# Mutating a nanobody against a Rap1a immunity protein domain-containing protein

Target, a Rap1a immunity protein domain-containing protein (possibly a single domain): MRAWTILASLLLTTAPTIAASPTAAQKTEFHTVCMGIADNETLCSCKADAAMTLIDESFMAMVIGAMKGASVPKETYVAYNTYVAKSNQICKPDY

Starting nanobody: QVQLQESGGGLVQPGGSLRLSCAASGFTFSNYAMSWVRQAPGEGREWVSDITNRGRITFYADSVKGRFTIARDNVKNTLYLLMDSLKSDDTAVYYCARGDPVFPMLNVDTADHWGQGTQVTVSS

The predicted pose of the binder on its target:
Amino acid sequence: MRAWTILASLLLTTAPTIAASPTAAQKTEFHTVCMGIADNETLCSCKADAAMTLIDESFMAMVIGAMKGASVPKETYVAYNTYVAKSNQICKPDY
Amino acid sequence: QVQLQESGGGLVQPGGSLRLSCAASGFTFSNYAMSWVRQAPGEGREWVSDITNRGRITFYADSVKGRFTIARDNVKNTLYLLMDSLKSDDTAVYYCARGDPVFPMLNVDTADHWGQGTQVTVSS
Repeated sequence: MRAWTILASLLLTTAPTIAASPTAAQKTEFHTVCMGIADNETLCSCKADAAMTLIDESFMAMVIGAMKGASVPKETYVAYNTYVAKSNQICKPDY
Repeated sequence: QVQLQESGGGLVQPGGSLRLSCAASGFTFSNYAMSWVRQAPGEGREWVSDITNRGRITFYADSVKGRFTIARDNVKNTLYLLMDSLKSDDTAVYYCARGDPVFPMLNVDTADHWGQGTQVTVSS
């Protein structure tokens, strides 16, 4: 008689996260910050639309932060540069 | 053709100050964000600072924040870097670079045009 030691290990299984699209609120904030930088409705509307198709919700948060002056992790520089290039290919700056 | 010409470098003692200039021609300067980048001897290029096309927003690397000030004059088509409290680690060739109209450069790989550079040497 005795002892059952039941080690209840709490296994937190993390499901693979699906990349979520950016939110409508993020699109609006992106547009607002872009207008503060460029003051160009055509360019900022195009870049906001492109972001909705090119990047996910978490990356959009990082991009909006960078446009406001926040630091960007060095690990993301390749993805950031790729996004900027694709954004400019879609929304060819006409300056 | 796009041309960027840096000037104002020189030899200065630690704690000193310098003002760098970059004259721009061959493009509509006021439509572009501009950057300062530096390269120390035997090292890769290091991003220093960005300024947006109209000068409303500025960005700095942590290593220079609080000591350097980026500015621009869109009438004279000139970019500036005001450098205070200089240290030996600031010794480098300084380049101005043309960036994106909206996105900060944040690293050297997004610049599409560079100047020839101006040498800054900080030594005791």

The site is mostly helical. The nanobody's CDR3 lies across a hydrophobic patch that includes target Phe30, Val63, Met67, Tyr80 and Val84, with polar Asn81 and Asn88 nearby. CDR2 meets the target around Gly36 and Ile37. Residues are numbered sequentially along each chain, without an antibody scheme. All structures and outcomes here are computed predictions, untested by experiment.

## Design 1: Leu106Arg

In CDR3, Leu106 rests against target Val72 and Tyr80, and its backbone hydrogen-bonds to target Tyr77. With arginine here, the nanobody is a poorer predicted binder than the starting design, which remains the current lead. The model cannot place it reliably, but a charged group plausibly suits this nonpolar surface less well.

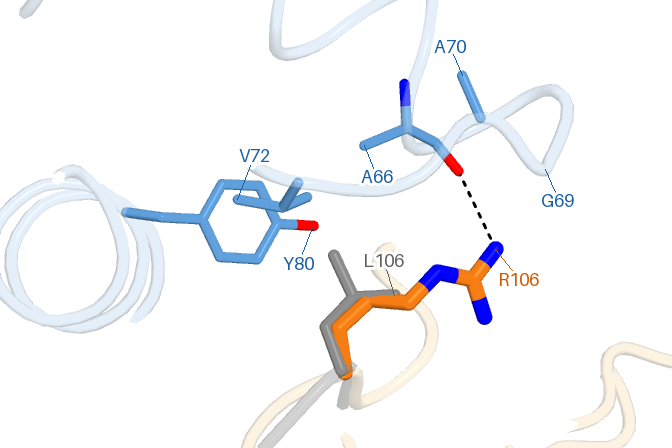
Leu106Arg near target Val72 and Tyr80, with the old side chain in gray, the new one in orange and target residues in blue. In every panel, a dashed line is a polar contact in that particular model; some don't hold up in repeat predictions, and the text doesn't count them.

## Design 2: Asn53Ala and Pro101Glu

Asn53 in CDR2 grazes target Ile37 and Ala38, while Pro101 in CDR3 contacts target Pro93. Changing them to alanine and glutamate leaves predicted binding about the same, so the current lead stays.

Ala53 still brushes target Ile37, and Glu101 meets target Leu43 and forms a salt bridge with target Lys92. Binder Arg54 loses its hydrogen bond to the target Gly36 backbone. Gains and losses may cancel.

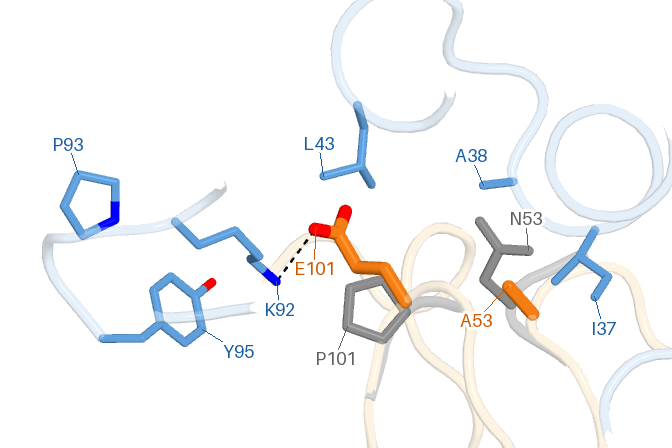
Asn53Ala and Pro101Glu with target Ile37, Ala38, Leu43, Lys92 and Pro93.

## Design 3: Val102Leu and Asn107Pro

Both mutations fall in CDR3, where Val102 touches target Cys34, Leu43 and Lys47, and Asn107 lies against target Tyr77 and hydrogen-bonds to target Asn81. The pair is predicted to destabilize the complex and is dropped. No dependable structure emerges. Proline removes a polar side chain and restricts the backbone, but neither mutation is isolated here.

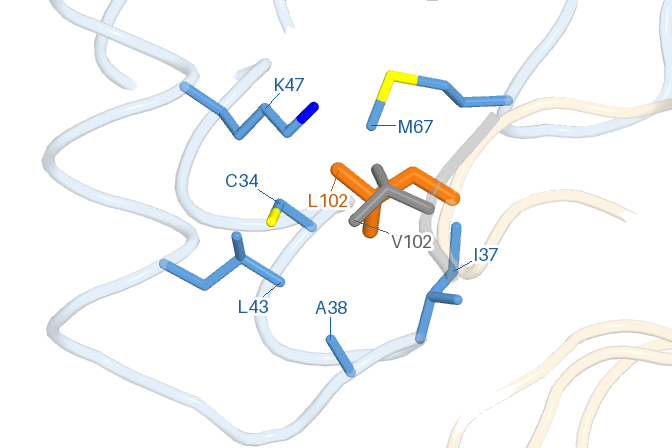
Val102Leu among target Cys34, Ile37, Leu43, Lys47 and Met67.

## Design 4: Pro101Ile

Isoleucine replaces the CDR3 proline that contacts target Pro93. This design is less likely to bind than the current lead, by the model, and is set aside. Its placement is uncertain, so contacts offer no explanation.

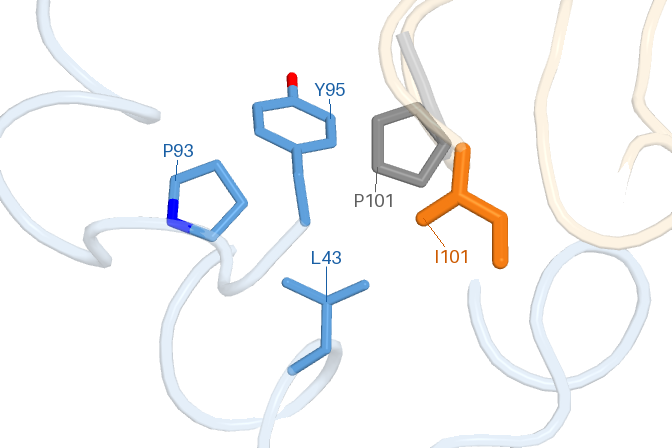
Pro101Ile beside target Leu43, Pro93 and Tyr95.

## Design 5: Leu106Val

Valine shortens the side chain facing target Val72 and Tyr80. The predicted stability of the complex is essentially unchanged, and the current lead keeps leucine.

Val106 retains both contacts and leans on target Tyr77 instead of hydrogen-bonding to it, while binder Arg54 loses its bond to target Gly36. A smaller nonpolar side chain appears sufficient here.

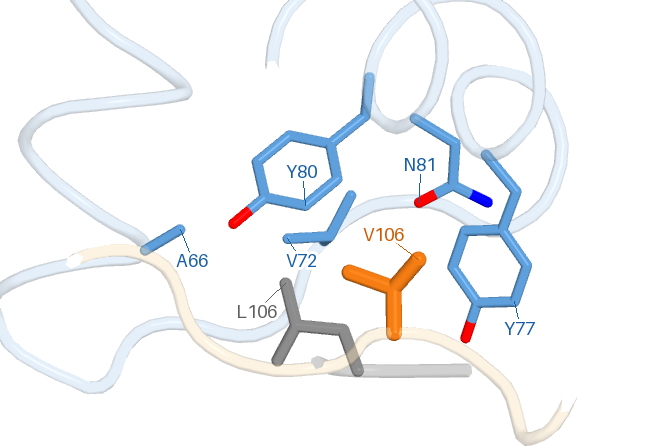
Leu106Val with target Val72, Tyr77 and Tyr80.

## Design 6: Pro101Glu

Pro101, next to target Pro93, becomes glutamate with no accompanying mutation. The result is a better predicted binder and becomes the current lead.

Glu101 lies against target Leu43. The salt bridge of design 2 is absent, so it cannot explain the gain. Since isoleucine fares worse, a flexible side chain with a polar tip may suit this spot. The comparison with design 2 also suggests that Asn53Ala offsets the benefit.

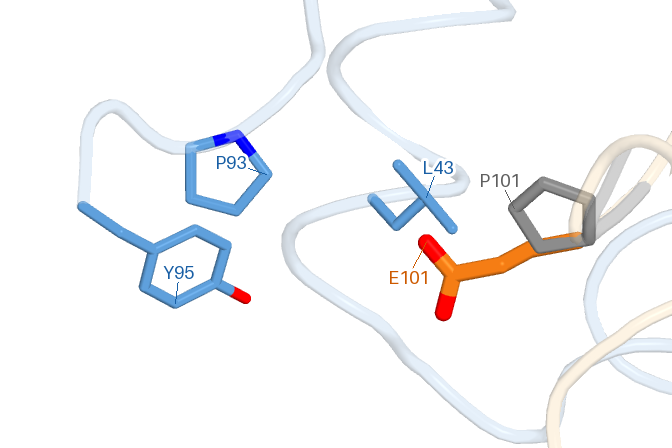
Pro101Glu beside target Leu43, Pro93 and Tyr95.

## Design 7: Thr110Leu

In the current lead, CDR3's Thr110 touches target Asn81 and Val84. Leucine here is predicted to stabilize the complex, and it is carried forward with Glu101.

Leu110 keeps those contacts and also reaches target Tyr80, probably burying more nonpolar surface along the helix. Binder Leu106 shifts from resting on target Tyr77 to forming a backbone hydrogen bond with it.

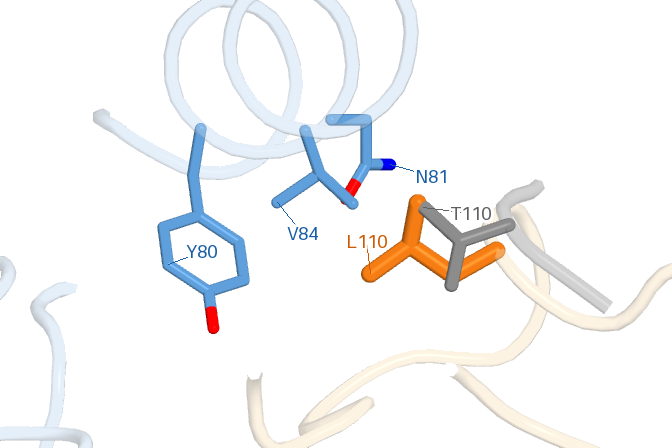
Thr110Leu against target Tyr80, Asn81 and Val84.

## Design 8: Leu106Arg and Leu110Tyr

Arginine and tyrosine replace two leucines that both touch target Tyr80, with Leu106 also meeting target Val72 and Tyr77, and Leu110 target Asn81 and Val84. By the model, this design is far less likely to bind, and both leucines stay.

Arg106 turns to target Gly69 and hydrogen-bonds to its backbone, while Tyr110 retains only target Asn81. Lost hydrophobic contact is a likely cause, though each mutation's share is unclear.

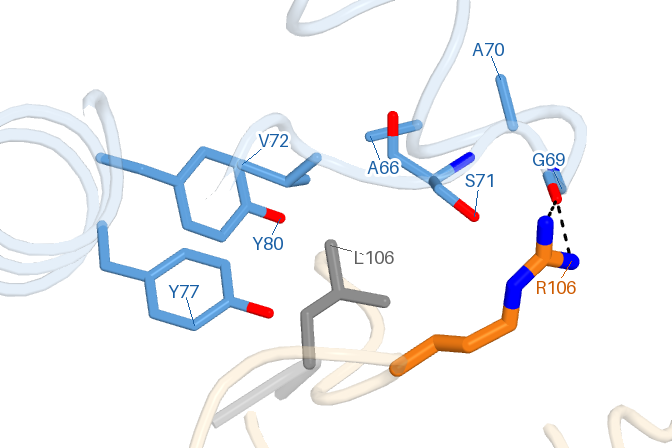
Leu106Arg near target Gly69, Val72, Tyr77 and Tyr80.

## Design 9: Ile57Thr

Ile57 in CDR2 sits against target Lys68 in the current lead. Threonine makes a poorer predicted binder and is not kept. It only skims target Lys68 and Gly69, suggesting that the larger, nonpolar isoleucine covers this spot better. A new hydrogen bond from binder Asp109 to target Asn81 apparently does not compensate.

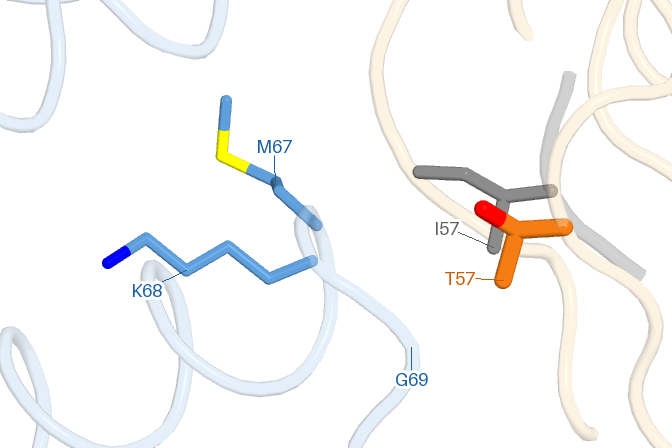
Ile57Thr beside target Met67, Lys68 and Gly69.

## Design 10: Asn107Ser

Serine replaces the asparagine that contacts target Tyr77 and hydrogen-bonds to target Asn81. The mutation is predicted to destabilize the complex, so asparagine stays.

Ser107 keeps the hydrogen bond but no longer reaches target Tyr77. Binder Leu106 also loses its bond to that tyrosine, and binder Leu110 its contact with target Tyr80. Asparagine's extra reach may help seat the surrounding loop.

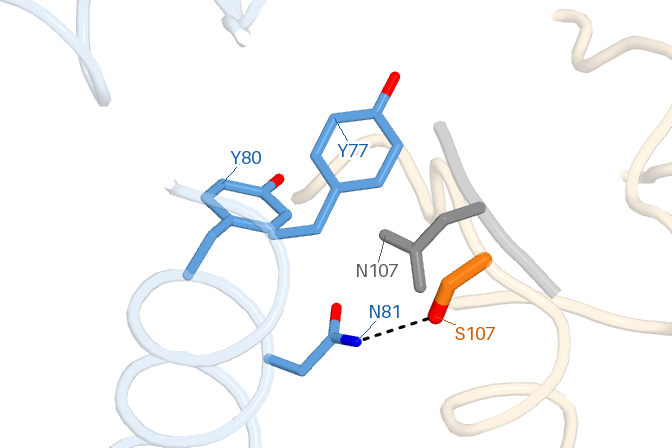
Asn107Ser with target Tyr77, Tyr80 and Asn81.

## Design 11: Asp100Tyr and Phe103Gln

In CDR3, Asp100 hydrogen-bonds to target Asn88, and Phe103 nestles among target Phe30, Lys47, Val63, Met67, Tyr83 and Val84. Substituting tyrosine and glutamine gives a much poorer predicted binder, which is discarded.

Tyr100 touches target Val84 and Asn88 without the hydrogen bond. Gln103 hydrogen-bonds to target Lys47 and Tyr83 but loses target Phe30 and Val63. These polar bonds probably cannot replace a buried ring, although either mutation could drive the loss.

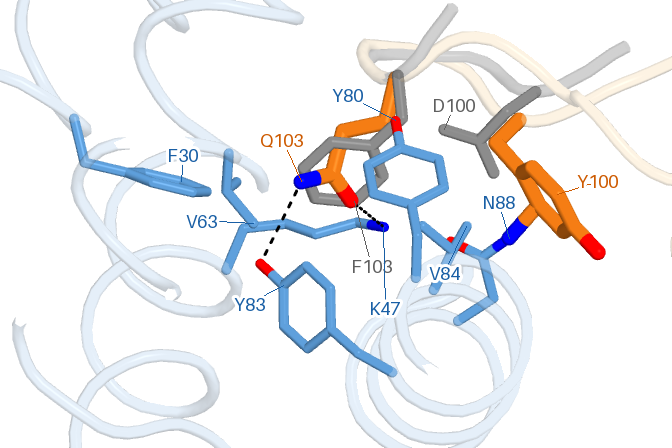
Asp100Tyr and Phe103Gln with target Phe30, Lys47, Val63, Tyr83, Val84 and Asn88.

## Design 12: Arg56Tyr and Val102Gln

Arg56 in CDR2 hydrogen-bonds to the target Gly36 backbone, and Val102 contacts target Cys34, Leu43 and Lys47. With tyrosine and glutamine in their places, the model finds binding far less likely, and the current lead stands. The complex has no reliable geometry. Losing arginine's hydrogen bond and putting an amide into largely nonpolar surroundings are both possible causes.

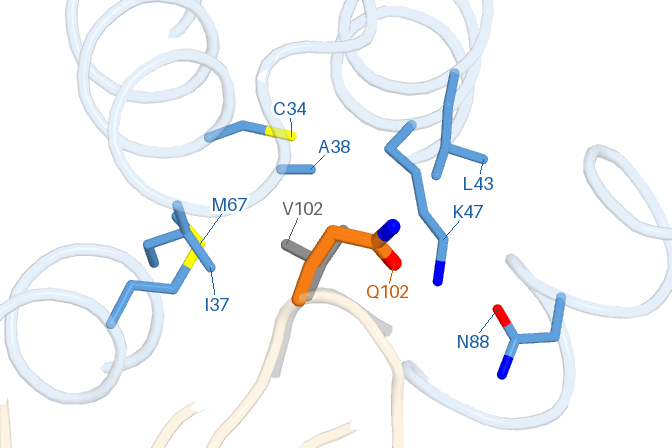
Val102Gln among target Cys34, Ile37, Leu43 and Lys47.

## Design 13: Leu106Arg

Arginine again replaces the leucine on target Val72 and Tyr80, now with binder Glu101 and Leu110 present. It is predicted to destabilize the complex severely and is rejected.

Arg106 leaves those partners and target Tyr77, instead touching target Gly69 and hydrogen-bonding to the target Ala70 backbone. This mutation alone is enough for a large loss. Given that valine is tolerated, nonpolar character seems to be what matters.

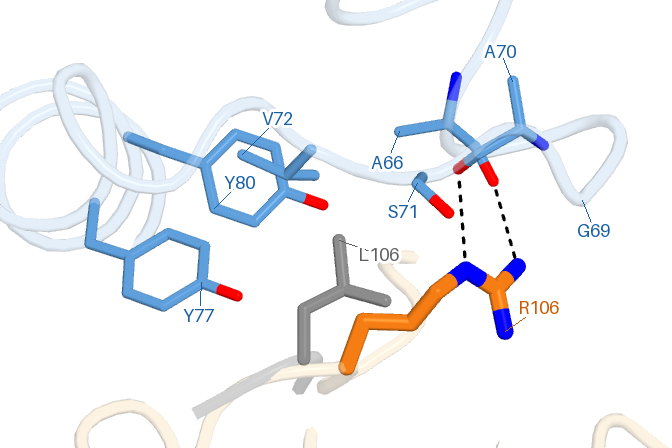
Leu106Arg near target Gly69, Ala70, Val72 and Tyr80.

## Design 14: Phe103Val

Valine takes the place of the ring in the pocket lined by target Phe30, Val63 and Tyr83. The design is a poorer predicted binder, so phenylalanine remains.

Val103 touches target Met67, Tyr80 and Val84 but misses target Phe30, Lys47, Val63 and Tyr83. Although hydrophobic, it is probably too short to fill the pocket.

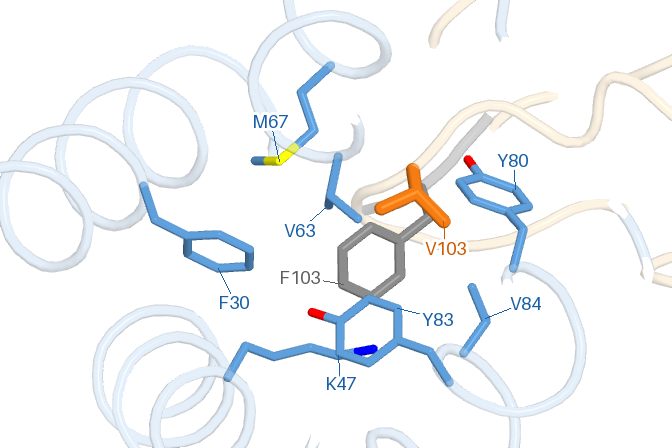
Phe103Val with target Phe30, Val63, Met67, Tyr80, Tyr83 and Val84.

## Design 15: Leu110His

Leu110, which spans target Tyr80, Asn81 and Val84, becomes histidine. The nanobody is less likely to bind, by the model, and the current lead is unchanged. His110 makes no persistent target contact, consistent with a polar ring fitting this surface less well than leucine.

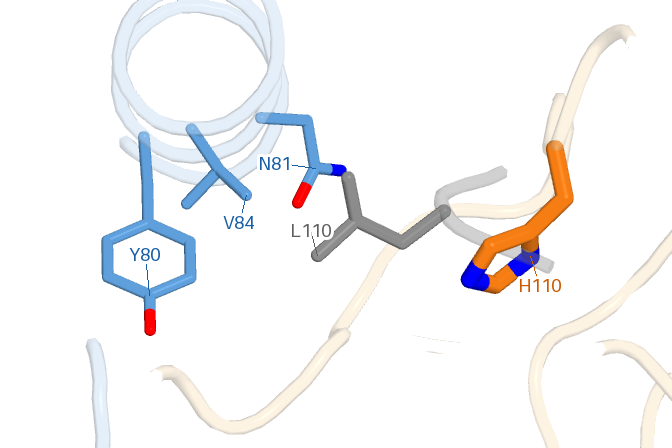
Leu110His beside target Tyr80, Asn81 and Val84.

## Design 16: Val102Leu and Met105Ala

Val102 contacts target Cys34, Leu43 and Lys47, whereas Met105, also in CDR3, only brushes target Tyr80. Leucine and alanine together are predicted to stabilize the complex, making this the current lead.

Leu102 keeps target Cys34 and Lys47 and exchanges target Leu43 for Ile37 and Met67. Ala105 has only marginal contact. Binder Phe103 loses target Lys47, and binder Pro104 loses target Met67. Leucine may fill the hydrophobic space better, but removing methionine could also contribute. The result hints that Asn107Pro is the liability in design 3, although the backgrounds differ.

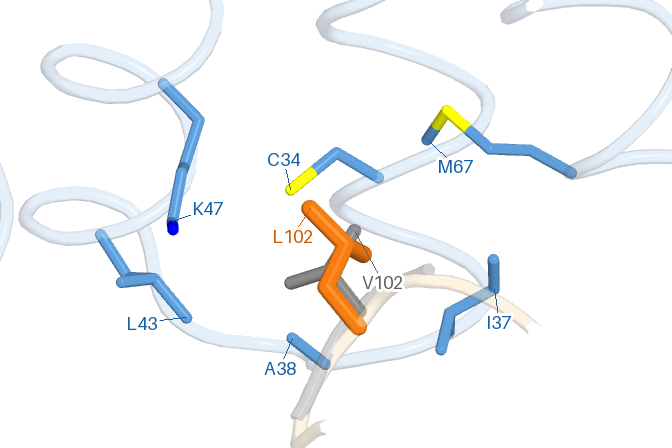
Val102Leu surrounded by target Cys34, Ile37, Leu43, Lys47 and Met67.

## Design 17: Asp100Ser

Serine replaces the aspartate that hydrogen-bonds to target Asn88. This yields a far poorer predicted binder, and aspartate is retained. No trustworthy structure shows why. Serine may be too short for that bond, or the carboxylate may help shape CDR3.

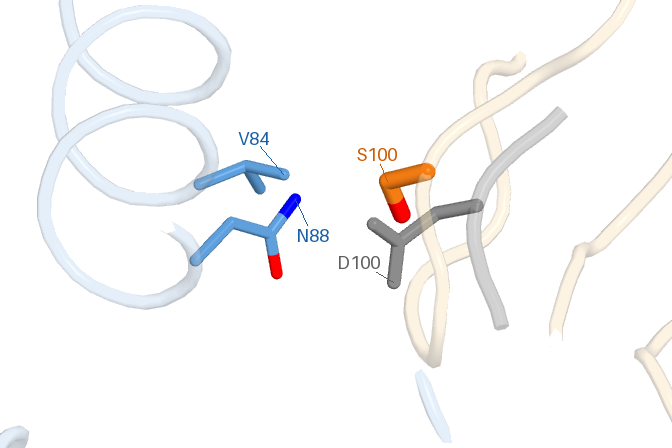
Asp100Ser beside target Val84 and Asn88.

## Pro101Glu, Val102Leu, Met105Ala and Thr110Leu together

Design 16, carrying these mutations, is the best overall. It is a far better predicted binder than the starting nanobody, and its interface is modelled with confidence.

Final sequence: QVQLQESGGGLVQPGGSLRLSCAASGFTFSNYAMSWVRQAPGEGREWVSDITNRGRITFYADSVKGRFTIARDNVKNTLYLLMDSLKSDDTAVYYCARGDELFPALNVDLADHWGQGTQVTVSS

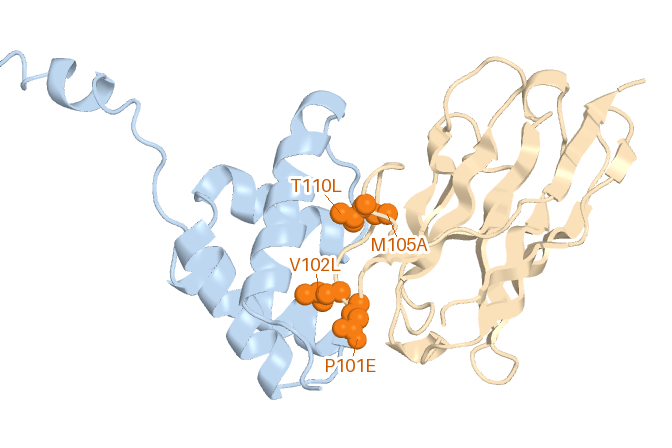
The whole final complex, with the target in pale blue, the binder in pale orange and side chains that differ from the start as orange spheres.

## What this target wants from a binder

The predictions favor a largely hydrophobic CDR3 interface. On the binder, it centers on a large aromatic side chain at 103, reaching target Phe30, Val63 and Tyr83. Leucine or valine at 106 and leucine at 110 cover the surface around target Tyr80. Leucine at 102 is favored together with alanine at 105.

Around this core, the model prefers binder Asp100 facing target Asn88, binder Glu101 beside target Leu43, and binder Asn107 spanning target Tyr77 and Asn81. In CDR2 it favors keeping Ile57 and probably Asn53.

The predictions argue against arginine at binder position 106, histidine at 110, isoleucine at 101, and the smaller side chains tried at 57, 100, 103 and 107. In these models, new hydrogen bonds do not appear to repay the loss of well-fitted hydrophobic contact.